Target, a type II toxin-antitoxin system HicB family antitoxin from Alicyclobacillus macrosporangiidus: MLEVPQIERYLFPCVFLAEPGGSYAVVFPDLENQGAYSCGSNLREAYKNAREVLEMVLRQMKKEGTPIPEPSKPEDITWHNEYEGYGGFVSLIEAWMENEDNERNRSVRVNCTIPRWMKEYADEEGLNYSQILQNGIRRQLHIEHVSG

Starting design, a 67-residue minibinder: QDEIFDRLIELMRELARAENEDEAEAVMREMHAALDELPDETTPGFFTRVFKGIYGLKVRKQRRQQQ

Computed backbone of the complex, before any changes:
């Protein structure tokens, strides 16, 4: 039986701290010593930037072989007692990382069937079944979202 | 460019681990110098946002502890 490809998913709590004027600072408490901080001029940008820094920090840690810590439970984060400021909240941020192992990226055969009419049109148009299948799978797994 | 990127990553970590304002300011000067080596962009860069986040929150944390 072939091994199922591994997609590593990481879910870390992030503290969003309000600032005057509607901007936000962000920090991942479990990754503070790795520089997992950012900011945004509004909430939407701060959220996007939080995802970017989480992915960058985790990718760098994996590249260097640094152990990724166990995420804290969001209810255990005591941001109120740590930062002078105007308020904040905890949110969960997910990052997805593909295994860079050559064995993981190795092509394997997949057997499937499609309706005859679909095959006839696809063959006439010269479609690449393998690429279409791969793109469909990436979409279903939500892994095209943040490829760098 | 990859060398500058790796240096900026290390400076992020050094800033996050700085224990006093003198250490943090020294790292910030190195980061500004390293950022000047990157192509000029019209929007704030990834590293600028990270550095602002780290420095700002360390100040807010320090002020909280002084209360």

The binder met the target with two helices. Helix 1 lay against target Asn33 to Gly35 and the helical face bearing Met56, Gln60, Lys63 and Glu64. Helix 3 ran from target Glu52 and Val53, across a strand surface including Leu17, Ala25, Val27 and Tyr37, to Glu82, Tyr83 and Glu84. All structures were modeled, so every binding effect below is a prediction, not a measurement. Each variant was built on the reference, meaning the best design up to that point.

## Asp6→Glu/Val50→Tyr

Binder Asp6, in helix 1, formed a salt bridge with target Lys63, and Val50, in helix 3, rested against target Val53. The predicted effect on affinity was strongly detrimental. The variant could not be placed reliably on the target. Tyrosine may have been too bulky for the valine's space, though the two substitutions were not tested separately.

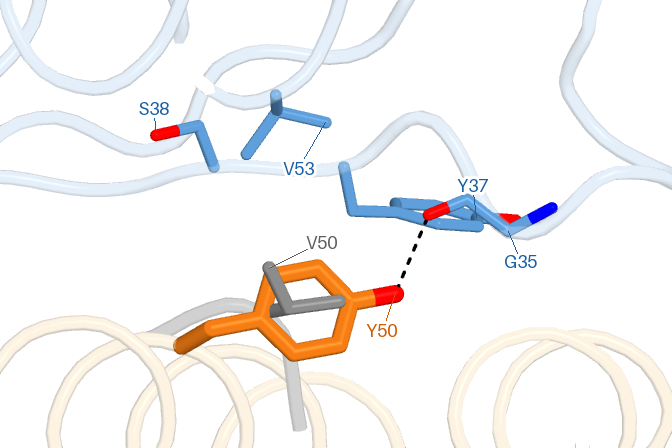
Val50→Tyr, with the old side chain in gray, the new one in orange, and target Gly35, Tyr37, Ser38 and Val53 in blue. These views use one predicted model apiece and draw its polar contacts as dashes; the discussion ignores those that don't recur across predictions.

## Gly53→His

Gly53, in binder helix 3, only grazed target Tyr37 and Ser38. Next to the reference, the variant was predicted to bind far worse. No dependable bound arrangement emerged. The helix probably passed too close to the target strand here to admit a ring.

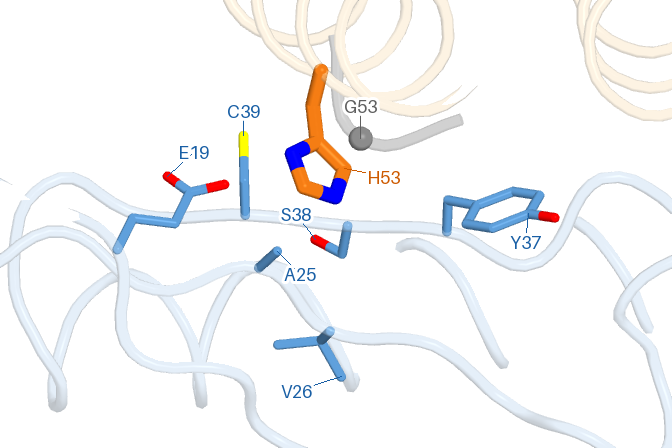
Gly53→His with target Glu19, Ala25, Val26, Tyr37, Ser38 and Cys39.

## Phe46→Ile/Gly56→Thr

In binder helix 3, Phe46 lay against target Glu52, Val53 and Met56, while Gly56 had no lasting contact. Put simply, the pair was expected to make the binder stick more tightly, and this variant became the reference.

Ile46 kept target Glu52 and Met56 but not Val53, and Thr56 reached target Glu19 and Ala25. Binder Phe47 now touched target Met56 and binder Asp6 hydrogen-bonded to target Gln60, although binder Ile54 lost target Gly35. Threonine may have filled unused space while the smaller isoleucine let its neighbors settle, but neither can be credited alone.

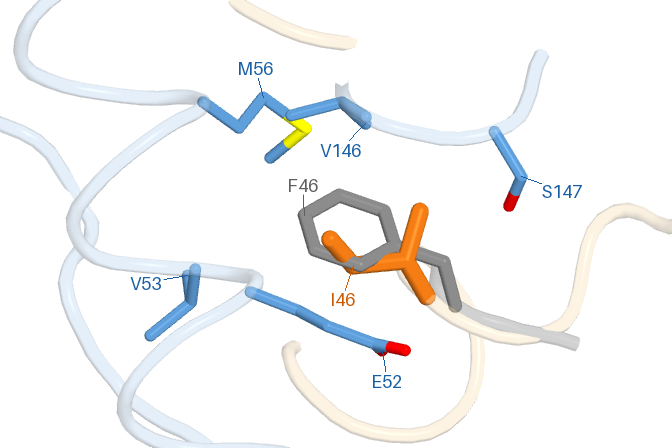
Phe46→Ile with target Glu52, Val53, Met56, Val146 and Ser147.

## His32→Arg/Gln65→Glu

Neither His32, in binder helix 2, nor Gln65, near the end of helix 3, touched the target consistently. The substitutions made for a worse binder in the model. The new residues also stayed off the target, but binder Arg60 lost its salt bridge to target Glu19 and its hydrogen bond to the Ala18 backbone, and binder Arg64 came away from target Glu84. The effect was presumably indirect, and the contacts did not reveal its cause.

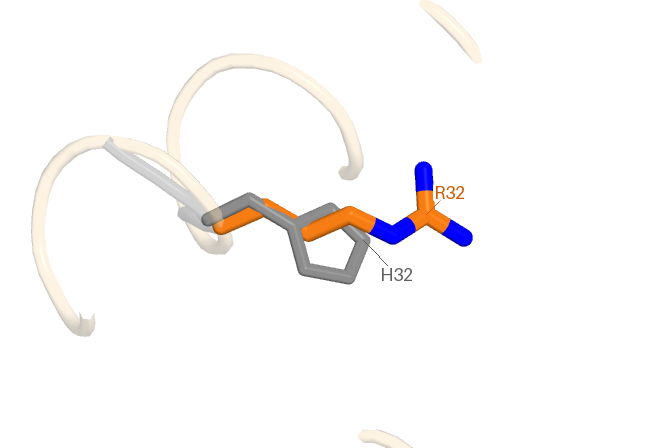
His32→Arg, with the old binder laid onto the new pose and no target residue near enough to draw.

## Ile54→Leu

Ile54, in binder helix 3, sat against target Tyr37. Introducing leucine was predicted to impair binding severely. Leu54 kept that contact and added target Gly35, but binder Arg49 lost target Cys39, binder Leu57 lost target Val27, and binder Arg60 lost its bond to the target Ala18 backbone. Moving the side chain's branch point may have shifted the helix, which would make shape as important as hydrophobicity here.

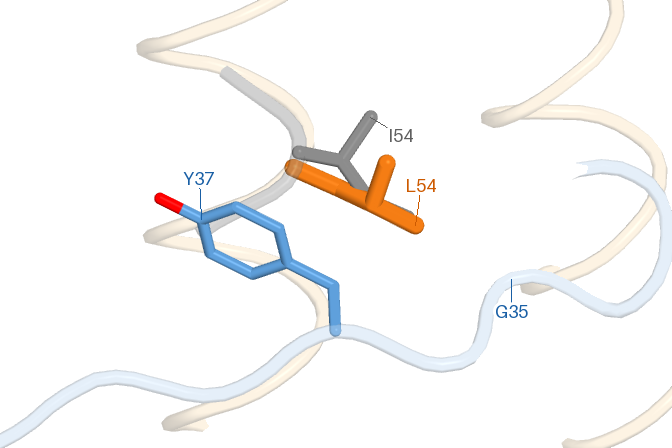
Ile54→Leu with target Gly35 and Tyr37.

## Arg13→Gln/Ala16→Lys

In binder helix 1, Arg13 lay along target Gln34, hydrogen-bonded to it and formed a salt bridge with target Glu64. Binder Ala16 brushed target Glu32, Gly35 and Tyr37. In the prediction, this variant looked like a large step backward. It had no convincing position on the target. Glutamine cannot form the salt bridge, and lysine may have crowded a narrow gap; either could have been responsible.

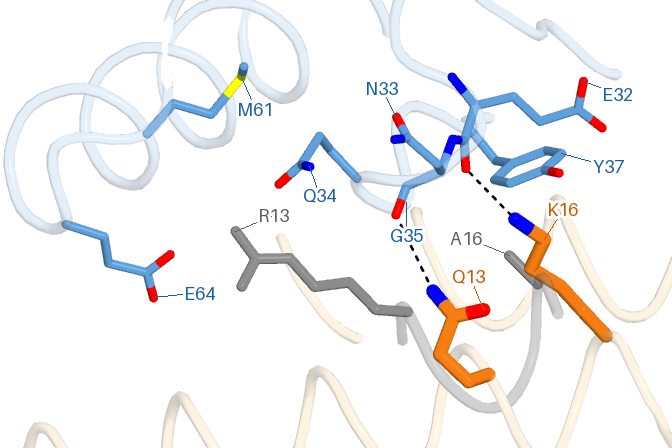
Arg13→Gln/Ala16→Lys with target Glu32 to Gly35, Tyr37, Met61 and Glu64.

## Arg13→Asp/Arg64→Gln

Binder Arg13 held target Gln34 and Glu64, while Arg64, late in helix 3, leaned on target Glu84. The computed effect on affinity was heavily detrimental. No trustworthy complex resulted. Aspartate would put a negative charge near target Glu64, a plausible source of repulsion, though the share of Arg64→Gln remained unknown.

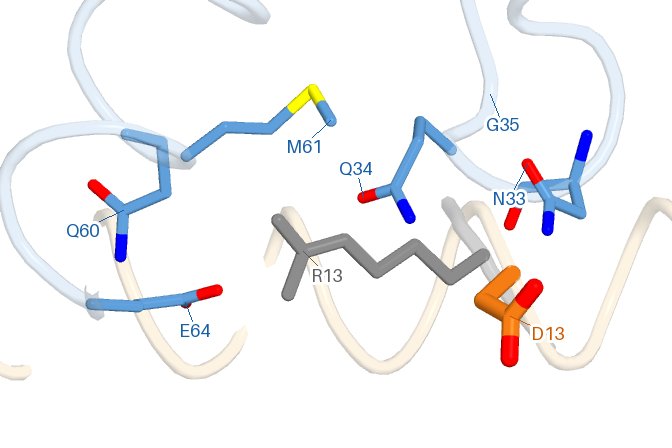
Arg13→Asp, laid onto the earlier design's pose, with target Asn33 to Gly35, Gln60, Met61 and Glu64.

## Thr56→Pro

Thr56, in binder helix 3, contacted target Glu19 and Ala25. Compared with the reference, the proline variant was predicted to bind worse. Pro56 only skimmed target Tyr83, and neighboring Leu57 lost target Ala25, Val27 and Tyr83. A new salt bridge from binder Arg64 to target Glu82 did not compensate. Proline lacks the backbone hydrogen that helical bonding requires, so it probably distorted this turn.

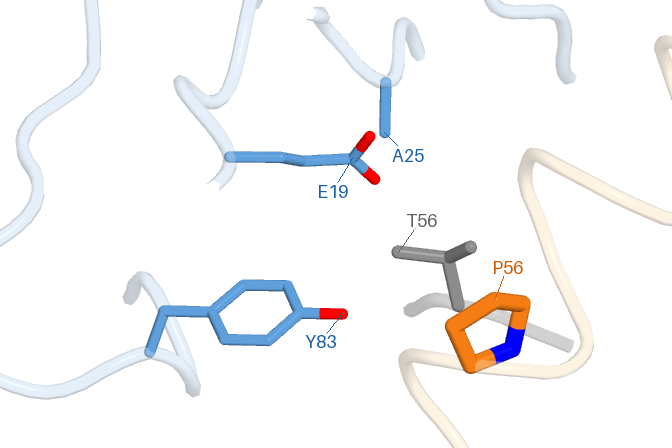
Thr56→Pro with target Glu19, Ala25 and Tyr83.

## Phe47→Leu

Phe47, in binder helix 3, pressed against target Met56. In short, leucine was expected to make the binder stick far less tightly. The model gave no reliable binding geometry. Aromatic rings pair well with methionine, and the smaller leucine may have left a gap at the interface or within the binder.

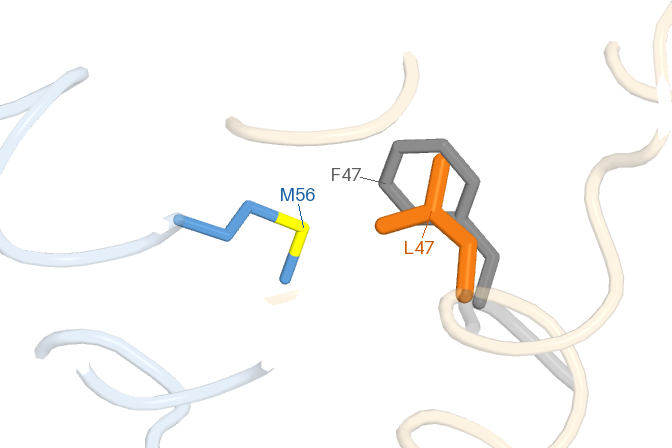
Phe47→Leu with target Met56.

## Arg17→His

Arg17, in binder helix 1, hydrogen-bonded to the backbone of target Asn33. Histidine made for an essentially unchanged binder by prediction and was not carried forward. His17 lay against the same asparagine without the hydrogen bond, suggesting that either kind of contact served about equally.

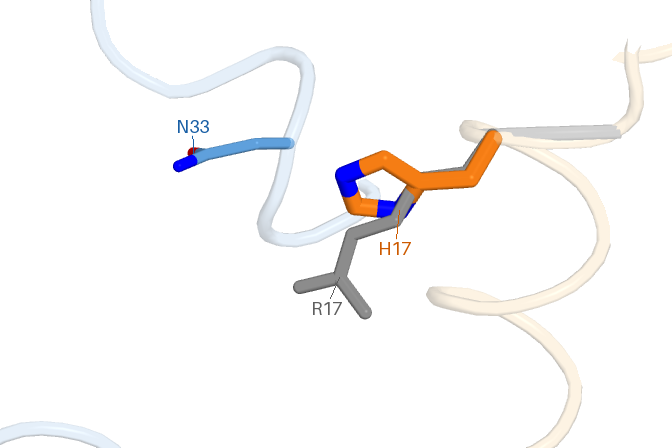
Arg17→His with target Asn33.

## Met12→Phe/Leu57→Asn

Met12, in binder helix 1, touched target Gly35 and Met56. Leu57, in helix 3, nestled among target Leu17, Ala25, Val27, Tyr37 and Tyr83. Together, the substitutions greatly impaired modeled binding. The variant found no well-defined placement. Polar asparagine would suit that hydrophobic patch poorly, and a rigid ring might not fit where methionine did, but their effects could not be separated.

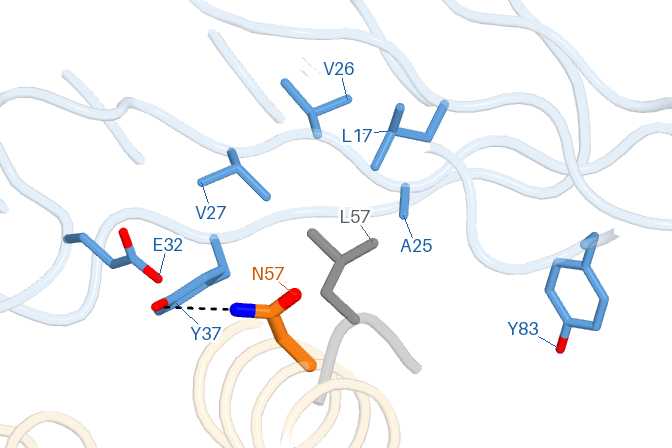
Leu57→Asn with target Leu17, Ala25, Val26, Val27, Glu32, Tyr37 and Tyr83.

## Met12→Tyr/Arg49→Met

Binder Met12 lay against target Gly35 and Met56. Arg49, in helix 3, touched target Cys39 and Asn49, hydrogen-bonded to the latter and formed a salt bridge with target Glu52. As computed, the variant looked like a major setback. Its bound arrangement was too uncertain to interpret. Methionine cannot reproduce arginine's polar bonds, and a ring at position 12 may again have caused crowding.

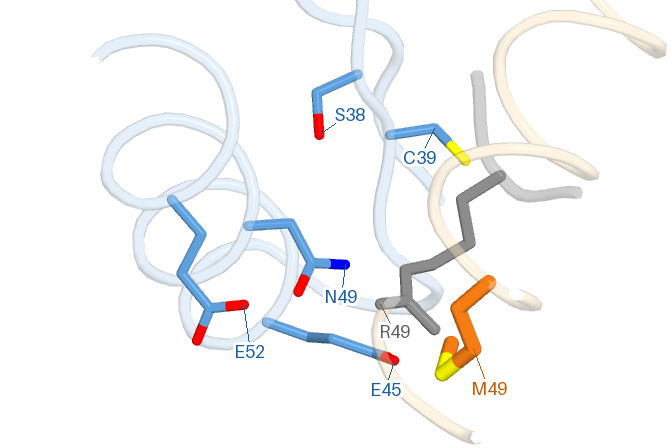
Arg49→Met with target Ser38, Cys39, Glu45, Asn49 and Glu52.

## Ile9→Lys/Ile54→Leu

Ile9, in binder helix 1, rested on target Met56 and Gln60, and binder Ile54 on target Tyr37. The expected effect on affinity was strongly detrimental. Leu54 kept its tyrosine contact, while Lys9 exchanged its packing for a salt bridge with target Glu64. Binder Phe5 lost target Met56 and binder Asp6 lost target Gln60 and Lys63, although binder Arg64 gained a bond to the target Glu82 backbone. Lysine may have loosened helix 1, but Ile54→Leu alone had already fared far worse than the reference.

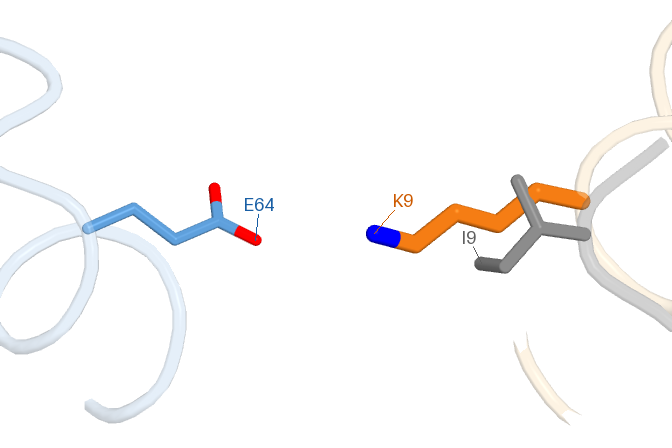
Ile9→Lys with target Glu64, the old binder laid onto the new pose.

## Arg13→Met

Binder Arg13 combined packing and a hydrogen bond at target Gln34 with a salt bridge to target Glu64. Next to the reference, the methionine variant was predicted to bind much worse. Met13 retained only the packing. Binder Ala16 and Arg17 settled against target Asn33, while binder Phe5 and Ile9 lost target Met56 and binder Asp6 lost its bond to target Gln60. This single substitution suggested that arginine's charged tip helped seat helix 1, consistent with the glutamine and aspartate variants.

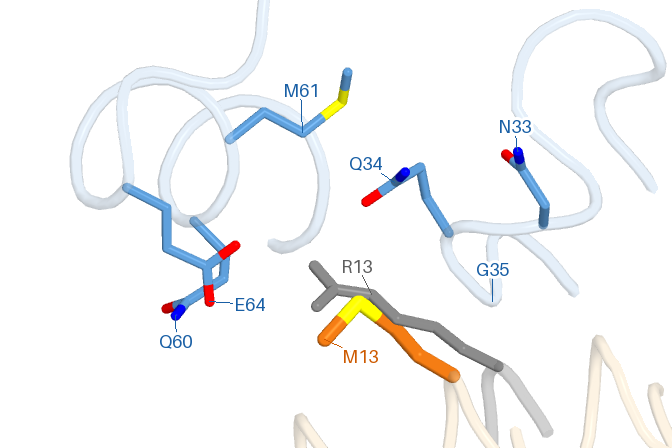
Arg13→Met with target Asn33 to Gly35, Gln60, Met61 and Glu64.

## Gly53→Ile

In the reference, binder Gly53 made only glancing contact with target Tyr37, Ser38 and Cys39. Put simply, isoleucine was predicted to make the binder hold on far less tightly. Ile53 reached target Cys39 and binder Ala16 gained target Asn33, but binder Lys52, Leu57 and Phe5 lost target Cys39, Leu17 and Met56, respectively. As with histidine, added bulk probably kept the helix from lying close to the strand.

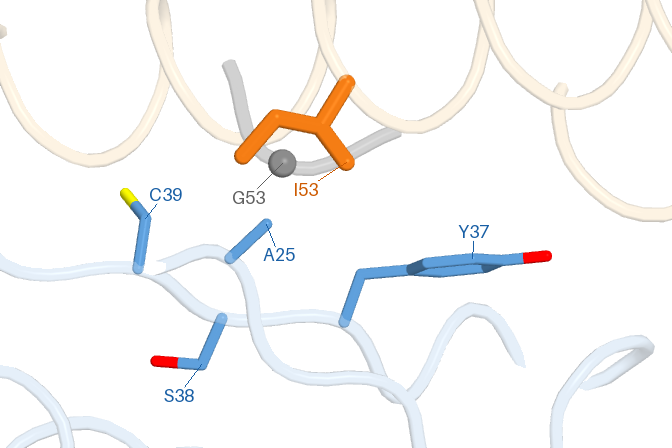
Gly53→Ile with target Ala25, Tyr37, Ser38 and Cys39.

## Pro44→Ala

Pro44, early in binder helix 3, had no persistent target contact. Alanine made for a better predicted binder, and this variant became the reference. Ala44 also stayed off the target, and the contact gained was distant, between binder Arg60 and target Glu19. Alanine may have eased the start of the helix, but the contacts alone did not explain the gain.

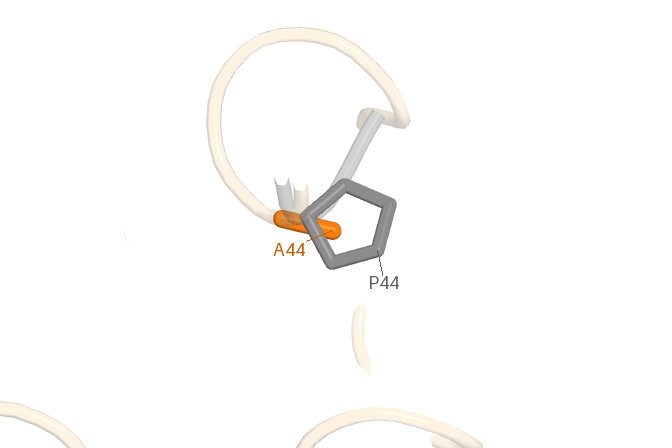
Pro44→Ala, with no target residue near enough to draw.

## Best design and what the target wants

The best design carried Pro44→Ala/Phe46→Ile/Gly56→Thr. Its interface was modeled with confidence, and it was predicted to bind far better than the start.

Final sequence: QDEIFDRLIELMRELARAENEDEAEAVMREMHAALDELPDETTAGIFTRVFKGIYTLKVRKQRRQQQ

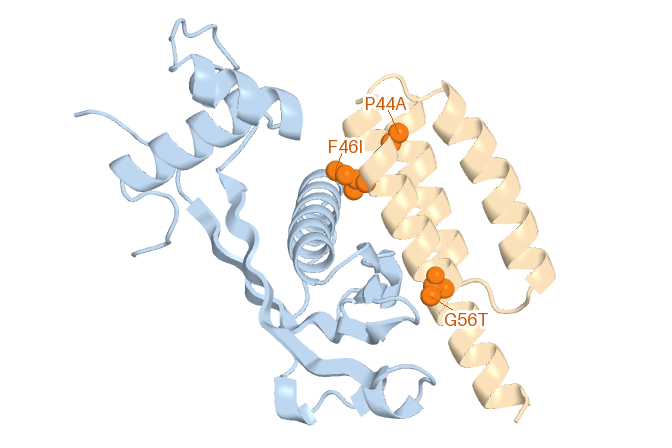
The final complex, with the target in pale blue, the binder in pale orange and the side chains changed from the start as orange spheres.

The predictions favored hydrophobic cover over two target areas. Binder Phe5, Ile9, Met12, Ile46 and Phe47 surrounded target Met56, with phenylalanine preferred to leucine at 47. Binder Ile54 and Leu57 covered the strand surface around target Tyr37, where the predictions favored isoleucine over leucine at 54 and glycine over bulky residues at 53. Ile46 and Thr56 were favored as a pair, and alanine over proline at 44.

Around this packing, the favored design matched the target's charges: binder Arg13, Arg49 and Arg60 met target Glu64, Glu52 and Glu19, respectively, and binder Asp6 met target Lys63. Of these, only Arg13 was tested alone. Binder position 17 accepted either arginine or histidine.

The predictions argued against bulk at binder position 53, proline at 56 and loss of the arginine at 13. Paired substitutions gave less direct warnings against aromatic rings at 12 or 50, polar side chains at 9 or 57, and removal of the charge at 49.